Biochemist: What surface does this nanobody cover on its target, a DUF1499 domain-containing protein from Oleidesulfovibrio alaskensis? Here are the sequences.

Target: MATLPAGGNCTSVKGGLMVSPRRILTFILLMAAATACSAAPPQESSMLPQCPDRPNCVSSLQQGTSHAVPPMALHGTTEAAMETAEQILRQMGAASVSKTENGIHAVFRSRIFGFKDDMHIVADSSQGLLHIRSASRTGYYDFGVNRRRALDFAARYADATRRP

Starting nanobody: QVQLQESGGGLVQAGGSLRLSCAASGRTSGITNMGWFRQAPGKEREFVAAVDYILDKTYNADSVKGRFTISRDNAKNTVSLQMNSLKPEDTAVYYCAAITYDPRTREFTAYWGQGTQVTVSS

A model of the two together, with the target as the first chain:
């Protein structure tokens, strides 16, 4: 019997939601580096749109909010990262995957309602990051599916880019 | 292979209260969320309230905030919905839902109960 509830706070490392004072500080420094390295505010269309005020949307560009998920470290070139991301998204069962030069979009069917969920991943090579947004197109509460899917992608990307 | 058993529905006058309960059985170890949805005749099913077991947080739809409270039972596989200050607009079939996650396959699965009728008369 799992006495470890699936929501073992920030210790739920499989969910990537464990937040310790050290991890919060590290996370803030990464976000600060991202913002400090910006020569001008990026246009909203060149990054990811903000999540609406609903719990069925998460984004690595909305730190300090209930929508937050961590960004990922970009490994290799943007082109290589997009190719890796495509492979992972297809393995995760995306119904469609579309790549661009510095981004990728996948559509998943929500198992709760059959509605579509969108995952967007974009490279910010100036900061050495991949940013991610995962959101349901409709509805309000998604049972945490978008957060878990974003964290699952991040874990797979980390595994695929760990090098011996 | 999760079965959900709802209870507590019925007829109540406006301003009254009901408490719904939902117990999960079967292969419950992978449940990550439980909650309630409702569907009135001719309308789409709408979210009511949920517990996220991973984040240890609850969520309520705006339409029921302050009136409905979802809580987790000591058994961990049971959630209850305390519904206070009921209005005729709360009349609906209330469905329990549970989400499981299998870390081996990385698949999410949703299970639904058969629903319990709540009728609020004016």
């Amino acid at each position: 019997m799992a006495t470890l509830p699936a929501g073992g706070n920030c210790t739920s490392v499989k969910g990537g939601l464990m937040v310790s004072p050290r991890r919060i500080l590290t996370f803030i420094l990464l976000m600060a580096a991202a913002t400090a390295c910006s020569a001008a505010p990026p246009q909203e269309s060149s990054m990811l749109p903000q999540c609406p005020d609903r719990p069925n949307c998460v984004s690595s560009l909305q730190q300090g909010t209930s929508h937050a998920v961590p960004p990922m470290a970009l490994h290799g070139t943007t082109e290589a990262a997009m190719e890796t991301a495509e492979q992972i998204l297809r393995q995760m069962g995306a119904a469609s995957v579309s790549k661009t030069e510095n981004g990728i979009h996948a559509v998943f069917r929500s198992r709760i309602f059959g509605f579509k969920d969108d995952m967007h991943i974009v490279a910010d090579s100036s900061q050495g990051l991949l940013h991610i947004r995962s959101a349901s197109r409709t509805g309000y509460y998604d049972f945490g599916v978008n957060r878990r899917r974003a964290l699952d992608f991040a874990a797979r990307y980390a595994d695929a880019t760990r090098r011996p | 292979q999760v079965q959900l058993q709802e209870s507590g529905g019925g007829l109540v006058q406006a301003g009254g209260s009901l408490r719904l309960s939902c117990a999960a059985s079967g292969r419950t170890s992978g449940i990550t969320n439980m909650g309630w949805f409702r569907q009135a005749p001719g309308k789409e099913r709408e979210f009511v309230a949920a517990v996220d077991y991973i984040l240890d947080k609850t969520y309520n739809a705006d339409s029921v905030k302050g009136r409905f409270t979802i809580s987790r039972d000591n058994a961990k596989n049971t959630v209850s919905l305390q519904m206070n200050s009921l209005k005729p607009e709360d009349t609906a079939v209330y469905y329990c839902a549970a989400i499981t996650y299998d870390p081996r396959t990385r698949e999410f699965t949703a299970y639904w109960g058969q629903g319990t009728q709540v009728t609020v008369s004016s």

Structural biologist: It covers target loops bearing Ile112, Phe113, Tyr140, Tyr141 and Phe143, and a neighbouring helix with Arg148, Asp152 and Arg156. Numbering is sequential along each chain, not an antibody scheme. All structures and binding effects here are computed, not measured.

Biochemist: Each mutant is compared with its parent, the best design so far. What would you expect from A97R with Y101E, both in CDR3?

Structural biologist: Expect weaker binding. In the parent, Ala97 grazes target Phe143 and Tyr101 has no stable partner. The mutant cannot be placed reliably on the target, so contacts offer no explanation.

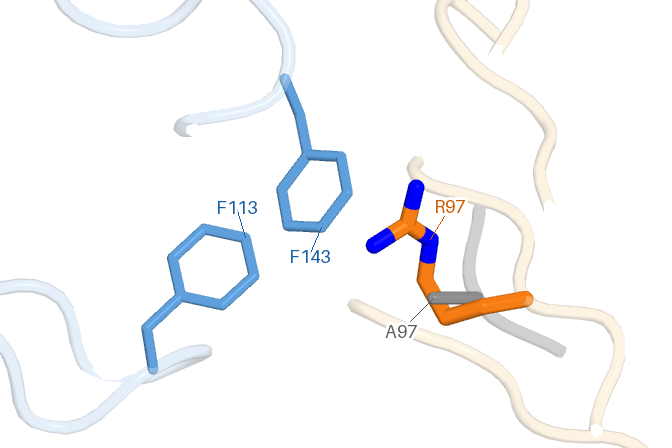
A97R near target Phe113 and Phe143, with the old side chain gray, the new one orange and target residues blue. Each close-up shows one of several predicted models, with close polar atoms joined by dashes; the text counts only contacts that most of the models share.

Biochemist: Do Y53F in CDR2 and T100V in CDR3 together make a weaker binder?

Structural biologist: Not weaker, just about equivalent in the prediction. The pose moves, but neither position holds a lasting contact before or after losing its hydroxyl. The parent stays.

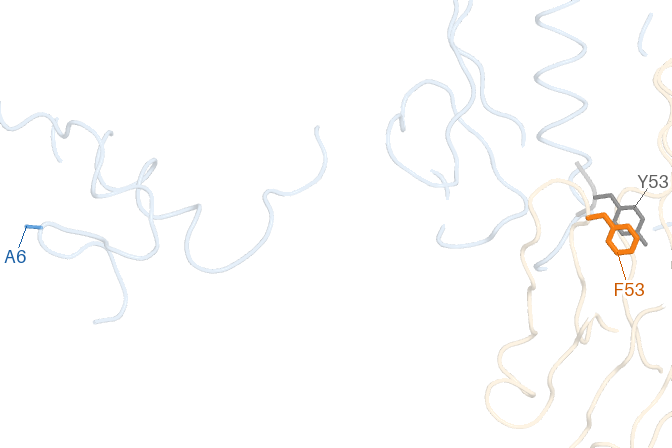
Y53F, shown with target Ala6.

Biochemist: How would you classify N33D in CDR1: enhancing, neutral or detrimental?

Structural biologist: Predicted neutral, so it is not kept. Like asparagine, aspartate hydrogen-bonds to target Tyr141 and rests against Phe143. It trades a hydrogen bond to the Phe143 backbone for a salt bridge with Arg148, and the two may cancel.

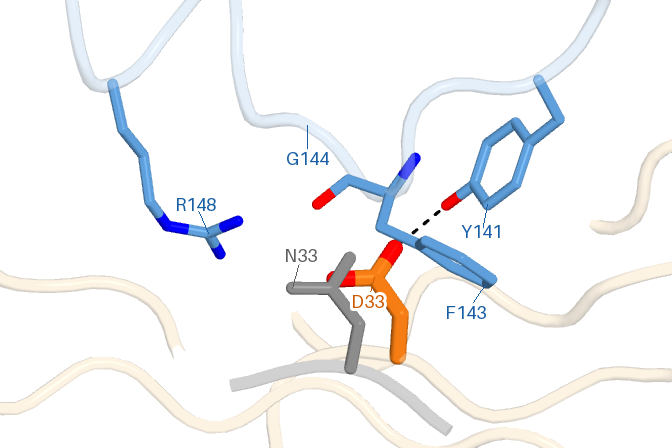
N33D with target Tyr141, Phe143, Gly144 and Arg148.

Biochemist: Does Y53F alone outperform the parent?

Structural biologist: No, they are predicted to perform alike. Neither ring engages the target consistently, and the parent stands.

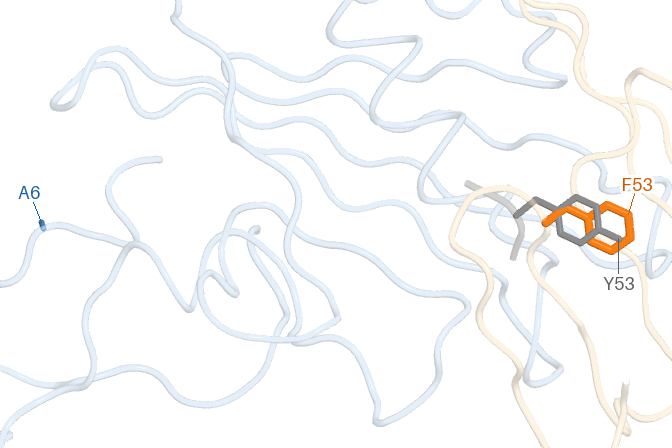
Y53F alone, shown with target Ala6.

Biochemist: Is it correct to say that R106H, in CDR3, outperforms the parent?

Structural biologist: No, computed binding is on par, and the parent remains. Arg106 forms a salt bridge with target Asp152 but lies against the like-charged Arg156. Histidine, in a shifted pose, hydrogen-bonds to Asp152 instead, perhaps giving up attraction and repulsion in equal measure.

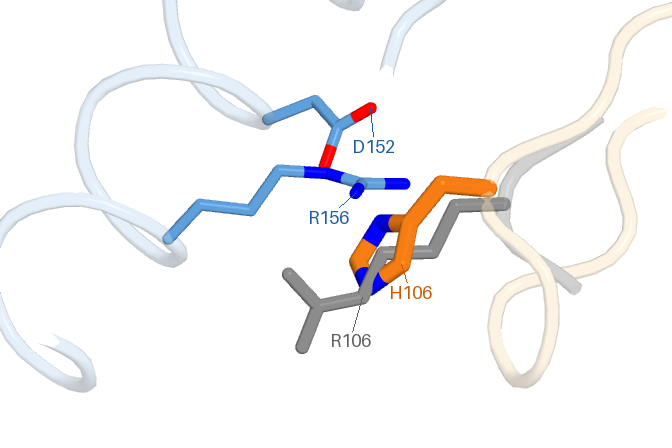
R106H with target Asp152 and Arg156, the old binder laid onto the new pose.

Biochemist: Describe how the mutant with I54T in CDR2 and R106T binds.

Structural biologist: More tightly, by prediction, and it becomes the parent. Ile54 only brushed target Arg148, whereas Thr54 hydrogen-bonds to it. Thr106 drops both the salt bridge and the repulsion, just skimming target Met92, Asp152 and Arg156. As the pose adjusts, binder Leu55 meets Arg147, and binder Tyr101 lies against Arg148 and hydrogen-bonds to Asp152. Neither replacement can be credited alone.

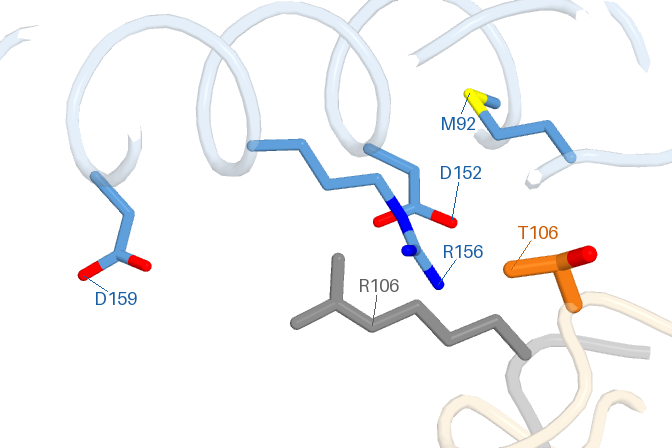
R106T with target Met92, Asp152, Arg156 and Asp159.

Biochemist: What would you expect from A110N in CDR3?

Structural biologist: Expect weaker binding, so Ala110 stays. Both side chains touch target Ile112, but a polar amide probably suits that hydrocarbon less than a methyl does. The pose shifts, and a hydrogen bond gained between binder Asn33 and the Phe143 backbone does not make up for it.

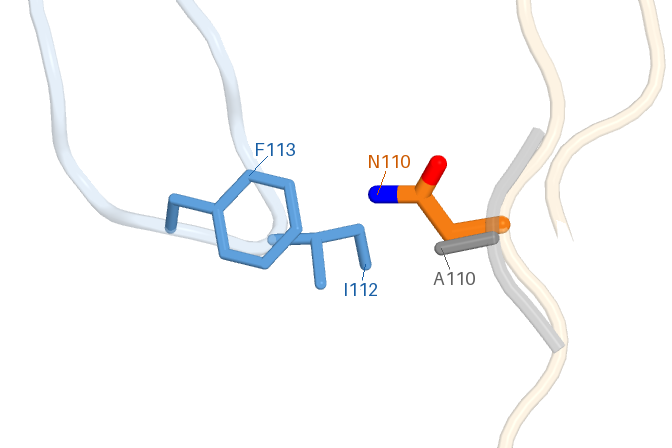
A110N beside target Ile112 and Phe113.

Biochemist: Does L55I, in CDR2, weaken binding?

Structural biologist: It is predicted to strengthen it, in fact, making this the new parent. Either isomer lies against target Arg147, but earlier branching may favor a different seating. In the new pose, binder Lys57 reaches target Ser66, Tyr101 settles against Asp152, and the Pro103 backbone hydrogen-bonds to Arg156, although Thr54 loses its bond to Arg148.

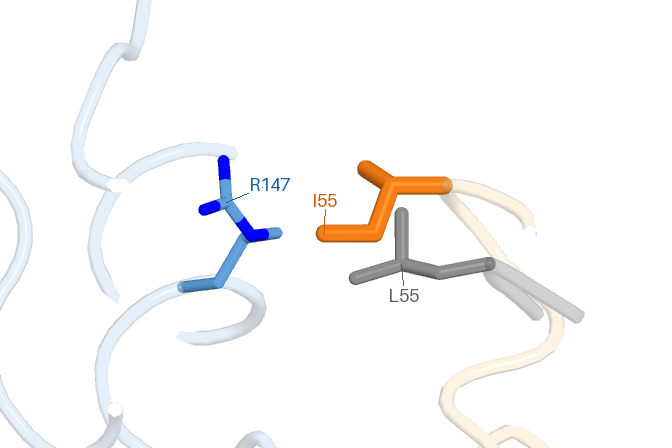
L55I beside target Arg147.

Biochemist: Is P103A, in CDR3, enhancing, neutral or detrimental?

Structural biologist: Neutral in the model, so proline stays. The hydrogen bond to target Arg156 uses the backbone, which alanine supplies too. Framework Phe37 swaps target Phe113 for Tyr141.

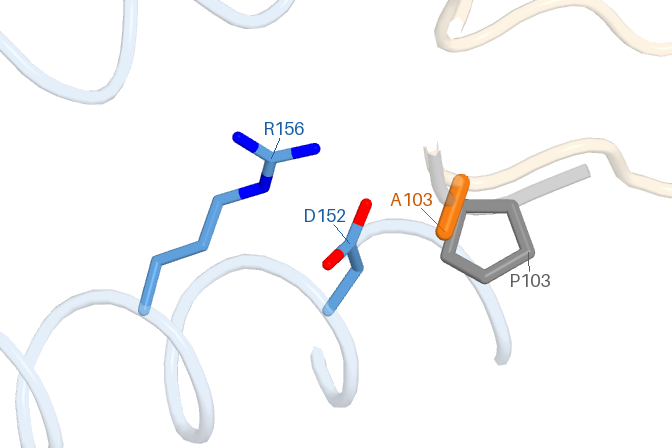
P103A with target Asp152 and Arg156.

Biochemist: Does the mutant with Y101W and A110S outperform the parent?

Structural biologist: No, it is predicted to underperform badly. Tryptophan still covers target Arg148 and Asp152 but lacks tyrosine's hydrogen bond to Asp152, while serine hardly reaches Ile112. Binder Pro103 also lets go of Arg156, and Thr106 of Met92. Either replacement could be responsible, and neither is kept.

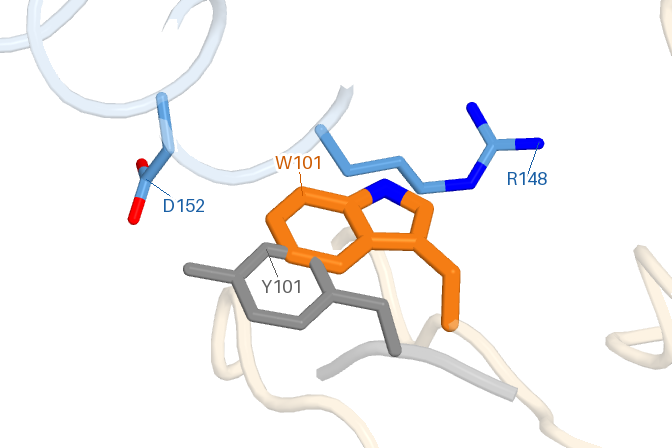
Y101W with target Arg148 and Asp152.

Biochemist: Would it be correct to say that Y59K, in CDR2, beats the parent?

Structural biologist: No, its predicted binding is far weaker. Tyr59 spans target Pro55 and Tyr141, while lysine keeps only Pro55, so a broad ring probably fills this space better. The pose moves, separating binder Lys57 from Ser66 and breaking binder Glu107's salt bridge with Arg111. Tyrosine stays.

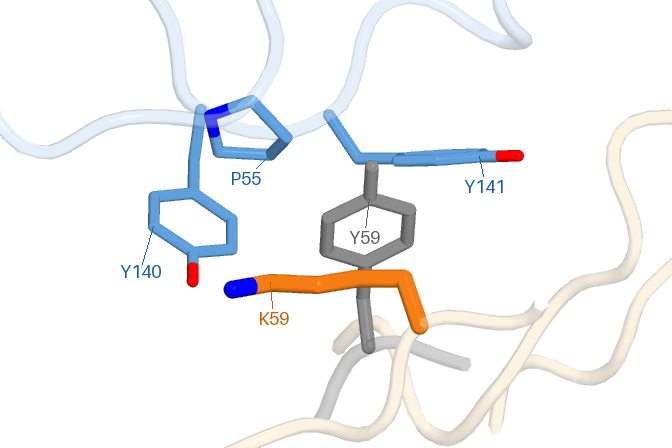
Y59K with target Pro55, Tyr140 and Tyr141.

Biochemist: How does F108S, in CDR3, bind compared with the parent?

Structural biologist: Much more weakly, by prediction, so it is dropped. Phe108 covers target Val145 and Arg148. Serine hydrogen-bonds to Arg148, apparently a poor exchange for that nonpolar surface. Binder Ile55 and Lys57 lose their contacts too, and Tyr101 its hydrogen bond.

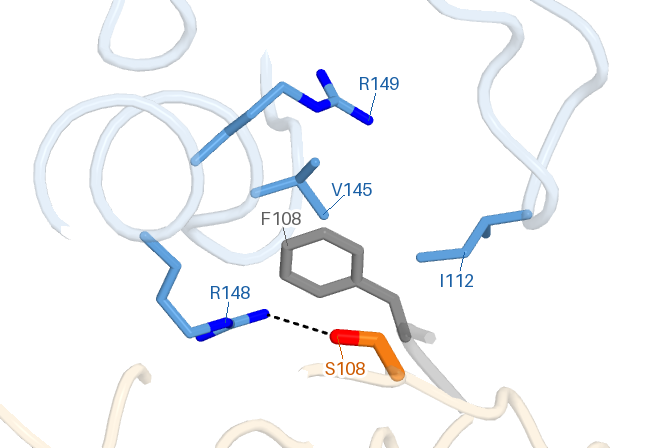
F108S with target Ile112, Val145, Arg148 and Arg149.

Biochemist: What would you expect from N33A?

Structural biologist: Expect weaker binding; asparagine stays. Alanine still touches target Phe143 but loses the contact and hydrogen bond with Tyr141. Binder Asp52 takes over that bond in a shifted pose, while Ile55, Lys57 and Ala97 lose contacts. Aspartate kept the bond and was tolerated earlier, suggesting it is best made from position 33.

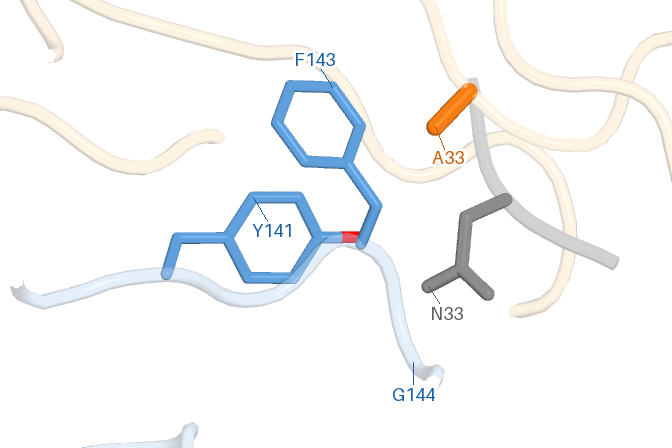
N33A with target Tyr141, Phe143 and Gly144.

Biochemist: Can you tell me whether T32D, in CDR1, makes a weaker binder?

Structural biologist: Not weaker; far stronger in the prediction, and it becomes the parent. Threonine only grazed target Phe143 and Arg148, whereas aspartate forms a salt bridge with Arg148. Binder Asp52 also pairs with Arg147, and Ile55 reaches Ser66. Matching both arginines with acids plausibly outweighs the aromatic contacts lost by framework Phe37 and Trp112.

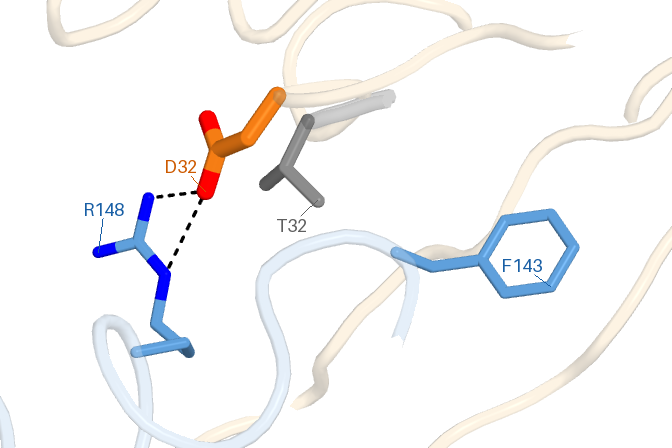
T32D with target Phe143 and Arg148.

Biochemist: How would you classify N33T combined with V51Q in CDR2?

Structural biologist: Strongly detrimental, as computed, so both are discarded. Thr33 retains its contacts and the bond to target Phe143's backbone, but not the hydrogen bond to Tyr141. Gln51 loses valine's faint touch on Tyr141. Despite new aromatic contacts elsewhere, binder Asp52 parts from Arg147, and Ile55 and Lys57 from Ser66. The two replacements' effects cannot be separated.

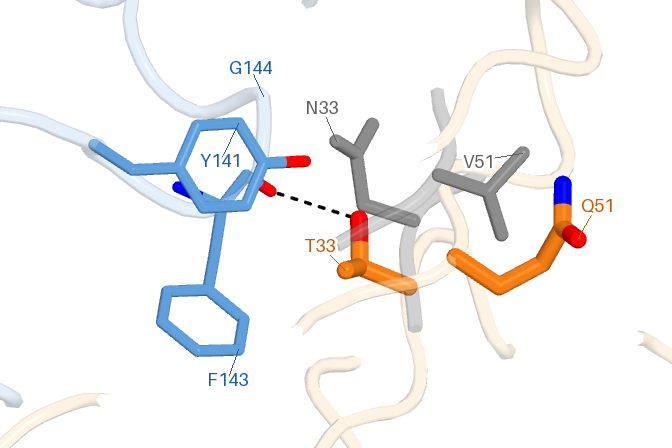
N33T and V51Q with target Tyr141, Phe143 and Gly144.

Biochemist: Does A50V, in CDR2, outperform the parent?

Structural biologist: No, it is predicted to fall far short. Both residues touch target Tyr141, but valine's extra bulk probably pushes the binder out of position. Binder Tyr59 gains contact with Tyr141, while Asn33 no longer rests against it, Asp52 loses Arg147 and Ile55 loses Ser66.

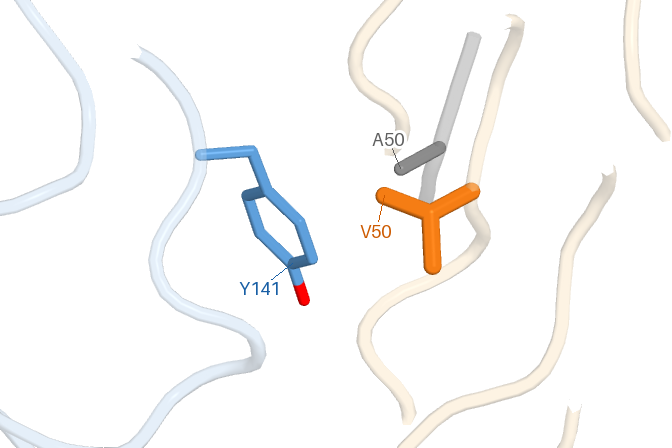
A50V beside target Tyr141.

Biochemist: Which design is best overall?

Structural biologist: The one carrying T32D, I54T, L55I and R106T. It is predicted to bind far better than the starting nanobody, with a confidently modelled interface.

Final nanobody: QVQLQESGGGLVQAGGSLRLSCAASGRTSGIDNMGWFRQAPGKEREFVAAVDYTIDKTYNADSVKGRFTISRDNAKNTVSLQMNSLKPEDTAVYYCAAITYDPRTTEFTAYWGQGTQVTVSS

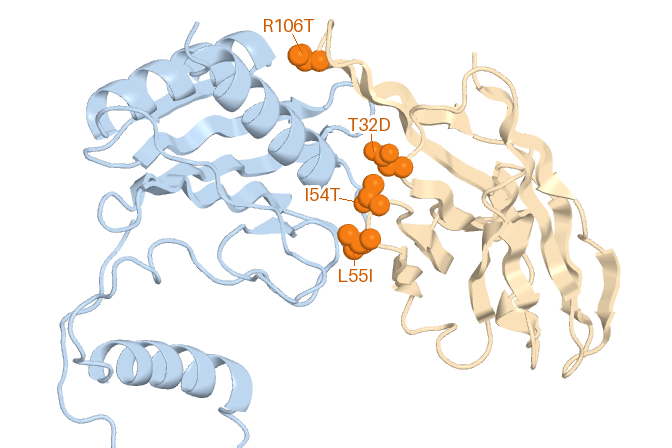
The final complex, with the target pale blue, the binder pale orange and side chains differing from the start as orange spheres.

Biochemist: So what does this target want from a binder?

Structural biologist: Along the target helix, the predictions favor acids at binder positions 32 and 52 facing Arg148 and Arg147, isoleucine at 55, and phenylalanine at 108 over Val145 and Arg148. Tyr101 reaches Asp152, and the short Thr106 meets Met92, though neither was tested alone.

Over the target's aromatic loop, they favor a hydrogen-bond partner for Tyr141 at binder position 33 and a ring at 59, with Phe37, Phe47 and Ile99 providing nonpolar cover. Positions 53 and 103 tolerated the replacements tried. The predictions argue against extra bulk at 50, polar side chains at 110 beside target Ile112, and trading the rings at 59 or 108 for charged or small polar residues.